Mutating a minibinder against an Acetobacteraceae metal-binding protein

The target is a metal-binding protein from Acetobacteraceae, or possibly one domain of it.

Target sequence: MNDLPARTPEESQVERPALHICVTCLRPDPDGVPLGRTLYETLCDRADAGHVILQPVLCLAACGSGCTATISMPGKWAWLLGHLDPAKADDLLTYAGLYAASKTGAVMPSKRPSSLNDMILGRFPALLPTSQEPT

Starting binder, the first working design: DLPRMLKRKIEYLGRVGNSAVAQLQFLAVAVKMLMKGSPRKVANLVISMLEEELKKHPNSQSIKYYLEIFRSGEYLEMFQ

Backbone model:
């Protein structure tokens, strides 16, 4: 054990869930904006930035399952989400809060907004913590 | 073609290390393949590709982490 003081206390107490939204999924037409991009932008407009991290991603290999996203947080199960669309943005933000409050990252189906009943496509072990890419 | 996609995601993970995007993209393909059936066959394929990529990036923390998850059987928790 090092002689250093506790790590940045209280600062990390407000760890936030991260939603990674696929912004390339489901174009309504060849020249249109992908529905995933619209979902991402809607979330950015409505989210309280102090409560969720929103990040775009280009592909989650699940475009056939509607708009897709992942949710993750240090030390918790992460989840692959599908069957999303821009109309579900508020419900997805509600879910993100429930996820963050759960110790394991599991949220009982009865606690989730009903519009999201079929969103879970899979789950992942906790991510290895992200290192910044200094190069 | 899921096996080809899996290989590309593992190669990207090897190049960029502990990137959350790289991990999530790899895991998404792996889960999709595991849920199609034959999870042990998929796990063996994942292990083989991760071992090959580890030769290119011997100090990769993320490749080592996922090798342990797949070798230990922990991957079975991904699609309950």
């Amino acid at each position: 054990m090092n002689d250093l003081p506790a790590r940045t206390p209280e600062e990390s107490q407000v760890e936030r869930p991260a939603l990674h939204i696929c912004v390339t999924c489901l174009r309504p037409d060849p020249d249109g904006v992908p529905l995933g991009r619209t979902l991402y932008e809607t979330l950015c407009d409505r989210a309280d930035a102090g409560h969720v991290i929103l990040q775009p991603v280009l592909c989650l290999a699940a475009c056939g399952s509607g708009c897709t996203a992942t949710i993750s947080m240090p030390g918790k199960w992460a989840w692959l989400l599908g069957h999303l669309d821009p109309a579900k943005a508020d419900d997805l933000l509600t879910y993100a809060g429930l996820y963050a409050a759960s110790k394991t990252g599991a949220v009982m189906p009865s606690k989730r907004p009903s519009s999201l009943n079929d969103m879970i496509l899979g789950r992942f072990p906790a991510l290895l913590p992200t290192s910044q890419e200094p190069t | 073609d899921l096996p080809r996609m899996l290989k590309r995601k593992i190669e990207y993970l090897g190049r960029v290390g502990n990137s959350a995007v790289a991990q999530l993209q790899f895991l998404a393909v792996a889960v999709k393949m595991l849920m199609k059936g034959s999870p042990r066959k998929v796990a063996n394929l994942v292990i083989s590709m991760l071992e090959e990529e580890l030769k290119k990036h011997p100090n990769s923390q993320s490749i080592k982490y996922y090798l342990e998850i797949f070798r230990s059987g922990e991957y079975l928790e991904m699609f309950q």

Every structure and binding outcome here comes from computation rather than measurement.

Is the binder mutant p.Val16Asn, p.Val21Leu, p.Tyr65Phe at least as good as the working design?

Result: No, it is predicted to fall far short. Phe65 stays against target Leu128 but, lacking tyrosine's hydroxyl, loses the hydrogen bond to the target's Ala126 backbone. Leu21 keeps valine's contact with target Val57, and position 16 stays off the interface. The lost bond is a plausible cause, though not an isolated one.

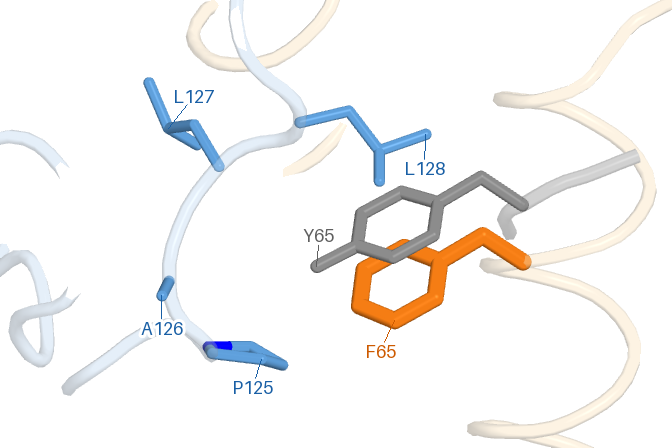
Binder p.Tyr65Phe, with the old side chain gray and the new one orange, beside target Pro125 to Leu128 in blue. In every panel, a dashed line is a polar contact in that particular model; the text goes by what most predictions agree on, which may be fewer bonds.

Do p.Leu24Pro, p.Gln25Met and p.Gln80Phe disrupt association with the target?

Result: Yes, modelled association is severely disrupted. Leu24, in binder helix 2, reaches target His20, Thr70, Phe124 and Leu127; proline reaches only Thr70 and may distort the helix. Met25 gives up glutamine's hydrogen bond to the target's Cys59 backbone. New contacts from the binder's terminal Phe80, including target Trp79 and Ile120, do not compensate.

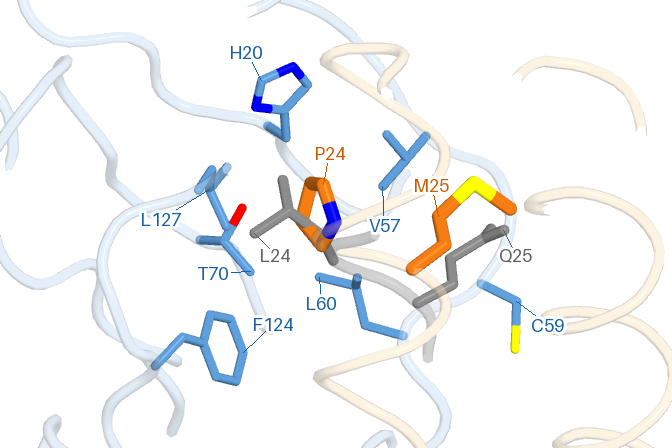
Binder p.Leu24Pro and p.Gln25Met with target His20, Cys59, Thr70 and Phe124.

Do p.Val16Ile, p.Asn18Thr and p.Gln61Trp make the binder less effective?

Result: Yes, predicted binding is weaker. The binder's loop residue Asn18 lies against target Leu128 and Thr130 and hydrogen-bonds to the Pro129 backbone. Threonine keeps only Leu128, perhaps because its reach is shorter. Ile16 and Trp61 add no firm contact.

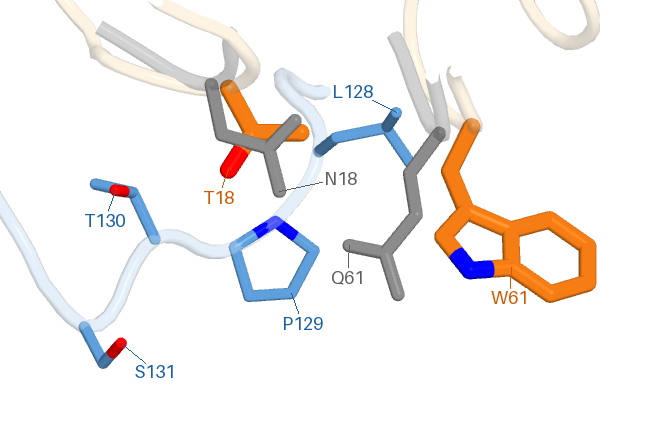
Binder p.Asn18Thr and p.Gln61Trp with target Leu128 to Ser131.

Does p.Lys32Gly measure up to the working design?

Result: Yes, it is predicted to surpass it, and Gly32 is carried forward. Lysine's hydrogen bond to the target's Ala61 backbone disappears, and glycine makes no lasting contact. Elsewhere, binder Gln25 gains a bond to the target's Leu58 backbone, while binder Met78 leaves target Phe124. Helix 2 may settle differently, but the contacts do not clearly explain the gain.

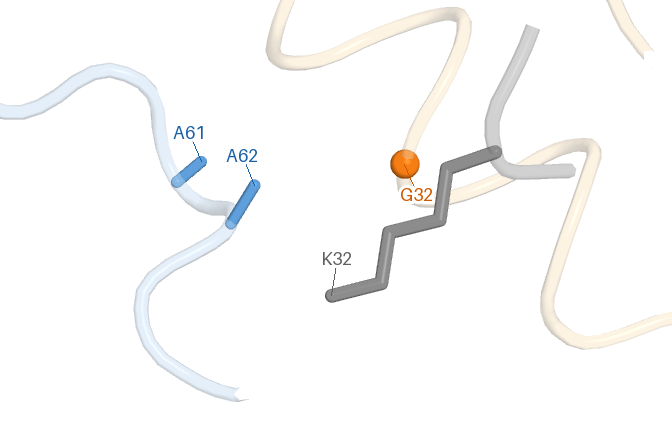
Binder p.Lys32Gly with target Ala61 and Ala62.

Is association disrupted by p.Val21Thr, p.Gln61Glu and p.Ser62Ala?

Result: Yes, the prediction is much poorer. Thr21 trades valine's nonpolar contact with target Val57 for a hydrogen bond to target His20, which may not repay the cost of burying a hydroxyl. In binder helix 4, position 61 moves from target Gln132 to Leu128, which position 62 still only grazes.

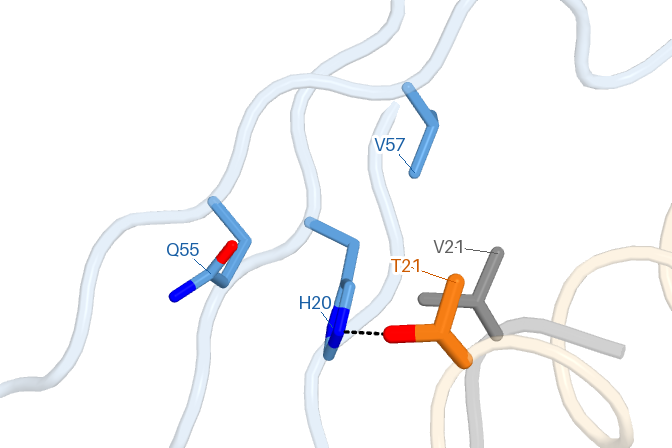
Binder p.Val21Thr with target His20, Gln55 and Val57.

Is the binder less effective with p.Val21Asn, p.Leu27Ile and p.Met78Tyr?

Result: Yes, it is expected to bind far less well. Polar Asn21 scarcely reaches target Val57, while Ile27 keeps leucine's contact with target Phe124. Tyr78, in helix 5, gains contact with target Trp77 and Phe124 but loses the main-chain hydrogen bond to Arg123. Binder Glu77 also loses its salt bridge to that arginine, suggesting that this helix is unsettled.

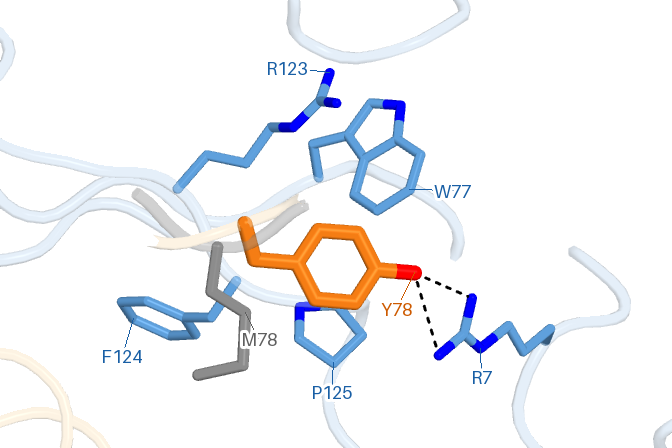
Binder p.Met78Tyr with target Trp77, Arg123, Phe124 and Pro125.

Does the mutant p.Glu74Gln, p.Glu77Met, p.Met78Trp match the working design?

Result: No, its computed binding falls far short. Neutralizing binder Glu74 and Glu77 removes their salt bridges to target Arg7 and Arg123, respectively. Trp78 reaches target Phe124 but gives up the backbone bond to Arg123. Extra nonpolar surface seems a poor substitute for these polar links.

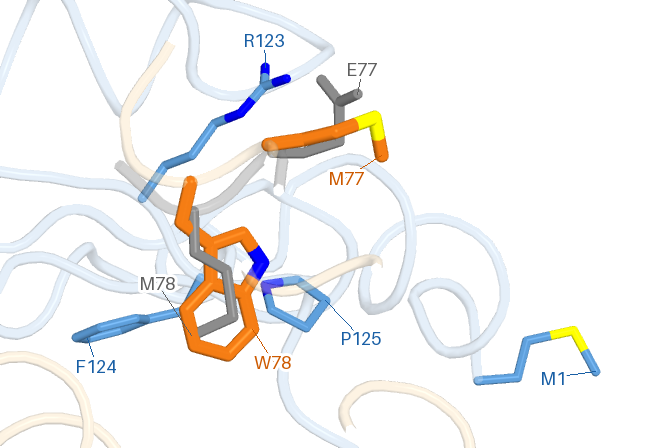
Binder p.Met78Trp and p.Glu77Met with target Arg123, Phe124 and Pro125.

Do p.Gln23Ala, p.Gly73Phe and p.Gln80Tyr interfere with association?

Result: Yes, predicted association suffers greatly. Binder Gln23 rests along target Leu127 and Leu128 and hydrogen-bonds to the latter's backbone. Alanine, short and without an amide side chain, merely brushes Leu127. Phe73 finds no stable partner and may strain its loop, while Tyr80 only skims target Ile120 and Gly122.

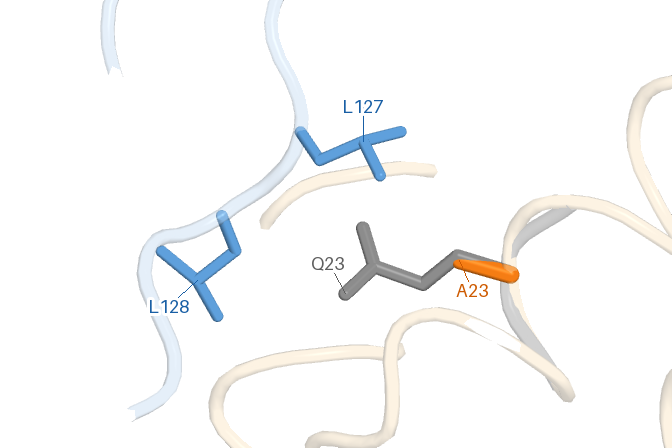
Binder p.Gln23Ala with target Leu127 and Leu128.

Does p.Glu74Trp render the binder less effective?

Result: Yes, far less effective in the prediction. Tryptophan exchanges the salt bridge to target Arg7 for contact with target Phe124 and Pro125. Binder Met78 loses its backbone bond to target Arg123, and binder Met5 and Val29 leave target Ala61. This mutation alone is responsible, though lost charge and added bulk could each contribute.

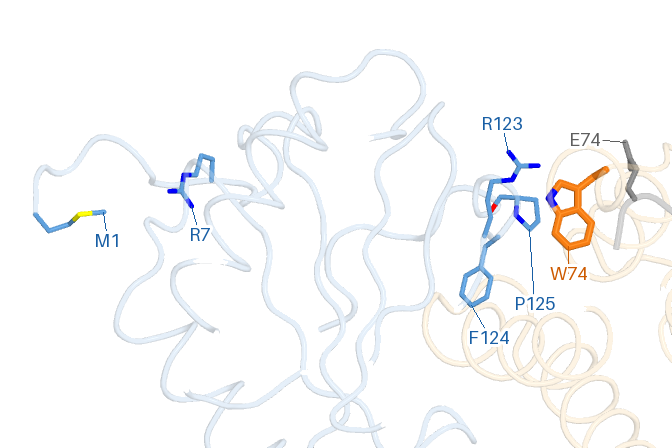
Binder p.Glu74Trp with target Arg7, Arg123, Phe124 and Pro125.

Does the mutant p.Ala20Pro, p.Met35Lys, p.Ser62Ala clear the bar set by the working design?

Result: Yes, its predicted binding is better, and all three mutations are kept. Pro20 firms up alanine's faint contact with target Thr130, and proline often suits the start of a helix. Further along helix 2, Met35 only grazes target Leu121, whereas lysine lies against it and donates a hydrogen bond to its backbone. Ala62 changes little at the interface. Either strengthened contact could explain the gain.

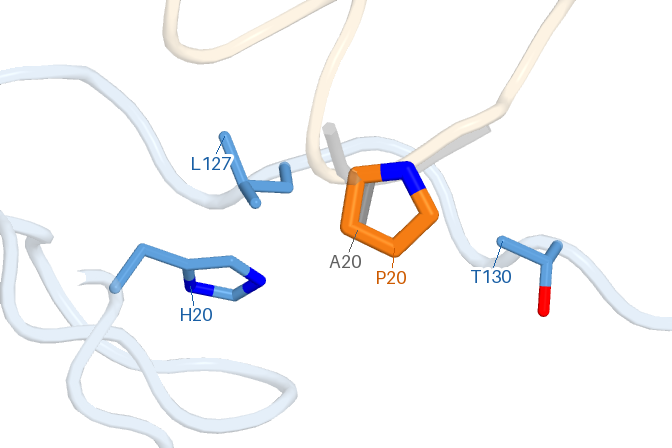
Binder p.Ala20Pro with target His20, Leu127 and Thr130.

Do p.Gln25Met, p.Ile69Met and p.Met78Trp disrupt association?

Result: Yes, modelled association is much weaker. Met25 again forfeits the bond to the target's Cys59 backbone, and binder Tyr65 loses its bond to target Ala126. Met69 still meets target Pro125. Trp78 keeps the backbone bond to target Arg123 this time, so preserving that bond is not sufficient.

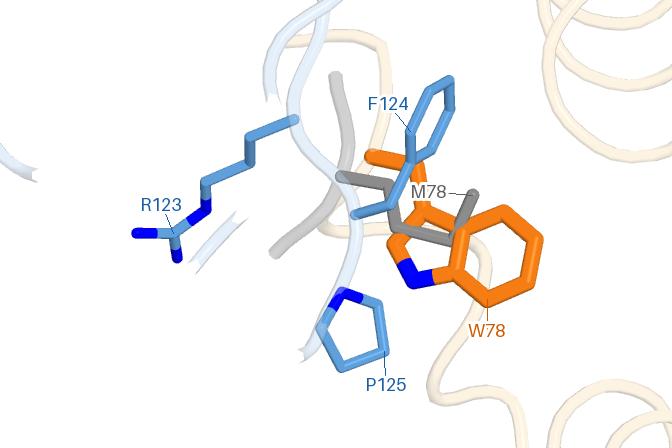
Binder p.Met78Trp with target Arg123, Phe124 and Pro125.

Do p.Ala28Met, p.Val29Leu and p.Tyr65Asp leave the binder less effective?

Result: Yes, predicted binding drops sharply, and the binder shifts on the target. Small Ala28 fits against target Leu60 and Leu80; methionine meets Cys59 and Thr70 instead. Position 29 moves from target Ala61 to Leu60, suggesting that the larger side chains displace helix 2. Asp65 also loses tyrosine's bond to the target's Ala126 backbone.

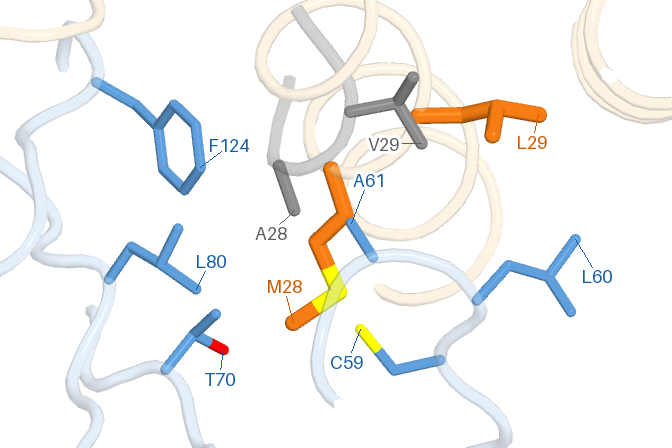
Binder p.Ala28Met and p.Val29Leu with target Cys59 to Ala61, Thr70 and Leu80.

Is the mutant p.Tyr12Arg, p.Val31Leu, p.Gln61Glu at least as good as the working design?

Result: Yes, it is predicted to be better, and it becomes the working design. Leu31 keeps valine's contact with target Phe124, and binder Met78 regains that ring, although a few contacts elsewhere lapse. Arg12 stays off the interface and Glu61 only brushes target Leu128. The longer leucine may fill the space beside Phe124 better, but the mutations arrive together.

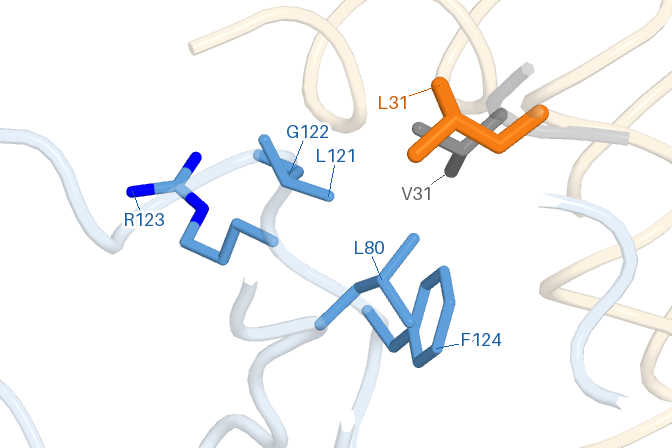
Binder p.Val31Leu with target Leu80 and Leu121 to Phe124.

Is association disrupted by p.Leu31Val, p.Ala62Ser and p.Phe79Pro?

Result: Yes, computed association is heavily impaired. The reversions keep their contacts, Val31 with target Phe124 and Ser62 faintly with target Leu128. Pro79 newly meets target Arg123, but neighboring binder Met78 loses both its backbone bond there and its Phe124 contact. Proline may constrain the backbone unfavorably, and losing Leu31 may add to the cost.

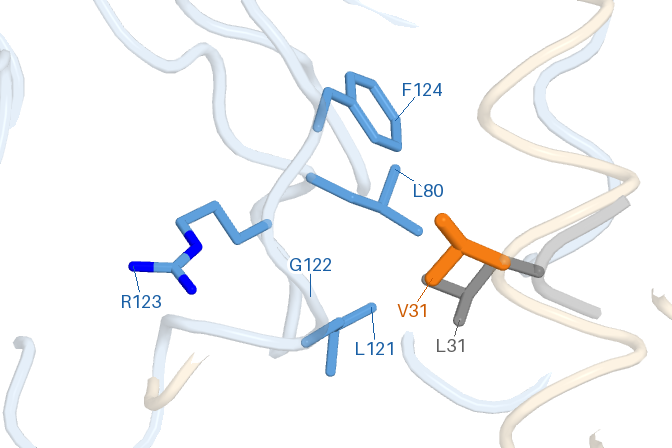
Binder p.Leu31Val with target Leu80 and Leu121 to Phe124.

Is the binder less effective with p.Pro20His, p.Ala62Phe and p.Ile69Leu?

Result: Yes, it is expected to bind much more weakly. His20 adds a hydrogen bond to the target's Leu128 backbone, Phe62 presses against the same residue, and Leu69 retains target Pro125. However, binder Asn18 loses its Leu128 contact and its bond to target Pro129, so the larger residues may crowd it out.

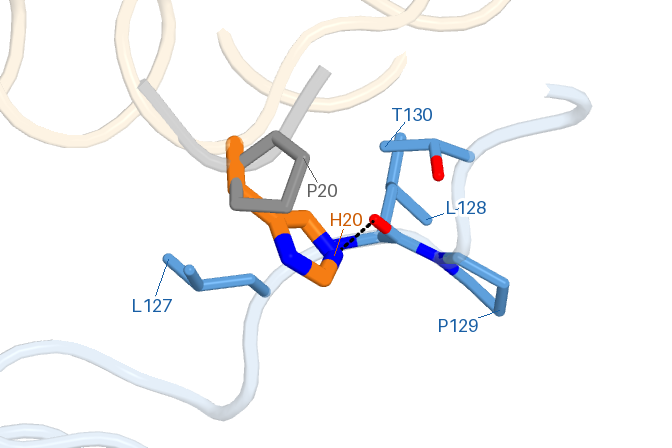
Binder p.Pro20His with target Leu127 to Thr130.

Does the mutant p.Ser19Val, p.Tyr66Thr, p.Ile69Leu measure up to the working design?

Result: No, it is predicted to fall far behind. Thr66 loses tyrosine's light contacts with target Pro125, Leu127 and Leu128, Leu69 still meets Pro125, and position 19 remains without a partner. These small changes do not explain so large a drop.

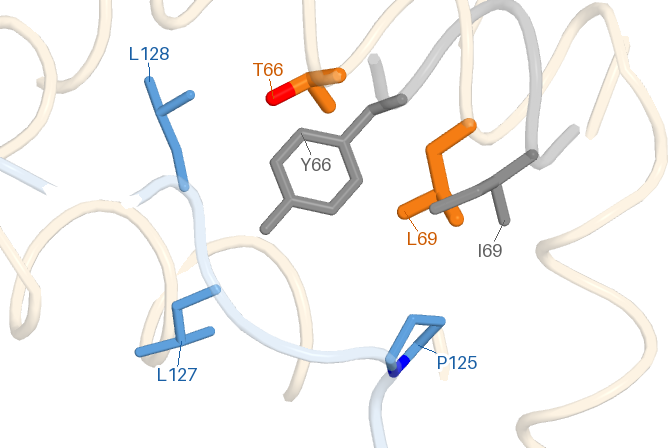
Binder p.Ile69Leu and p.Tyr66Thr with target Pro125, Leu127 and Leu128.

Do p.Leu2Phe, p.Leu27Val and p.Met78Gln disrupt association?

Result: Yes, predicted association is far weaker. Polar Gln78 loses methionine's contact with target Phe124 and its backbone bond to Arg123, and binder Glu77 loses its salt bridge. Val27 still reaches Phe124, while position 2 gives up only a glancing contact with target Ala61. Loosening of helix 5 seems the likeliest cause.

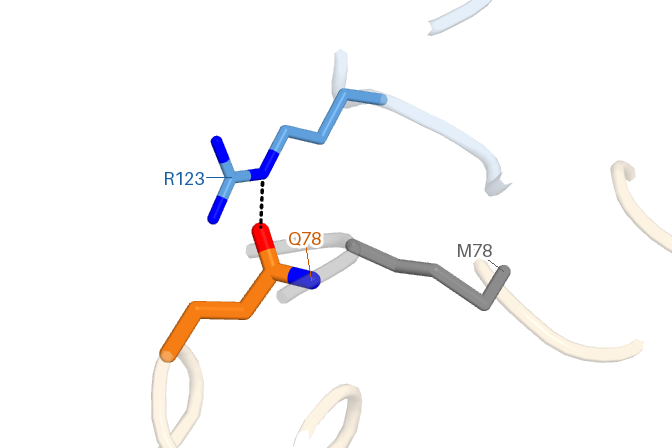
Binder p.Met78Gln with target Arg123, the old binder superimposed on the new pose.

The best design overall carries p.Tyr12Arg, p.Ala20Pro, p.Val31Leu, p.Lys32Gly, p.Met35Lys, p.Gln61Glu and p.Ser62Ala. It is predicted to bind far better than the starting binder, and its interface is modelled with confidence.

Final sequence: DLPRMLKRKIERLGRVGNSPVAQLQFLAVALGMLKKGSPRKVANLVISMLEEELKKHPNSEAIKYYLEIFRSGEYLEMFQ

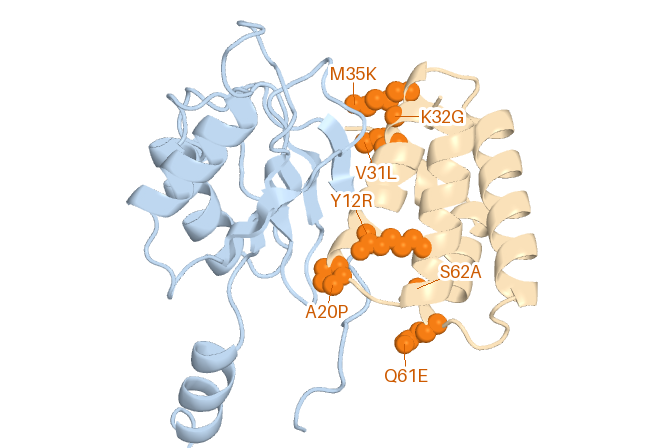
The final complex, with the target pale blue, the binder pale orange and side chains that differ from the start as orange spheres.

The predictions favor a closely fitted nonpolar face on binder helix 2: Val21 against target Val57, leucines 24, 27 and 31 around target Phe124, and small Ala28 and Val29 against target Leu60 and Ala61. Around this face, they favor side chains that hydrogen-bond to the target's backbone, with binder Asn18, Gln23, Gln25, Lys35 and Tyr65 reaching target Pro129, Leu128, Cys59, Leu121 and Ala126, respectively. Acidic Glu77 and flexible, nonpolar Met78 on the binder suit target Arg123 and Phe124, while binder Ile69 covers target Pro125.

Only two preferences rest on single mutations: glycine over lysine at binder position 32, and glutamate over tryptophan at 74. Less directly, the combined mutants' predictions argue against proline at 24 or 79, polar residues at 21, extra bulk at 28, replacing Met78, and giving up hydrogen bonds or salt bridges for more nonpolar contact.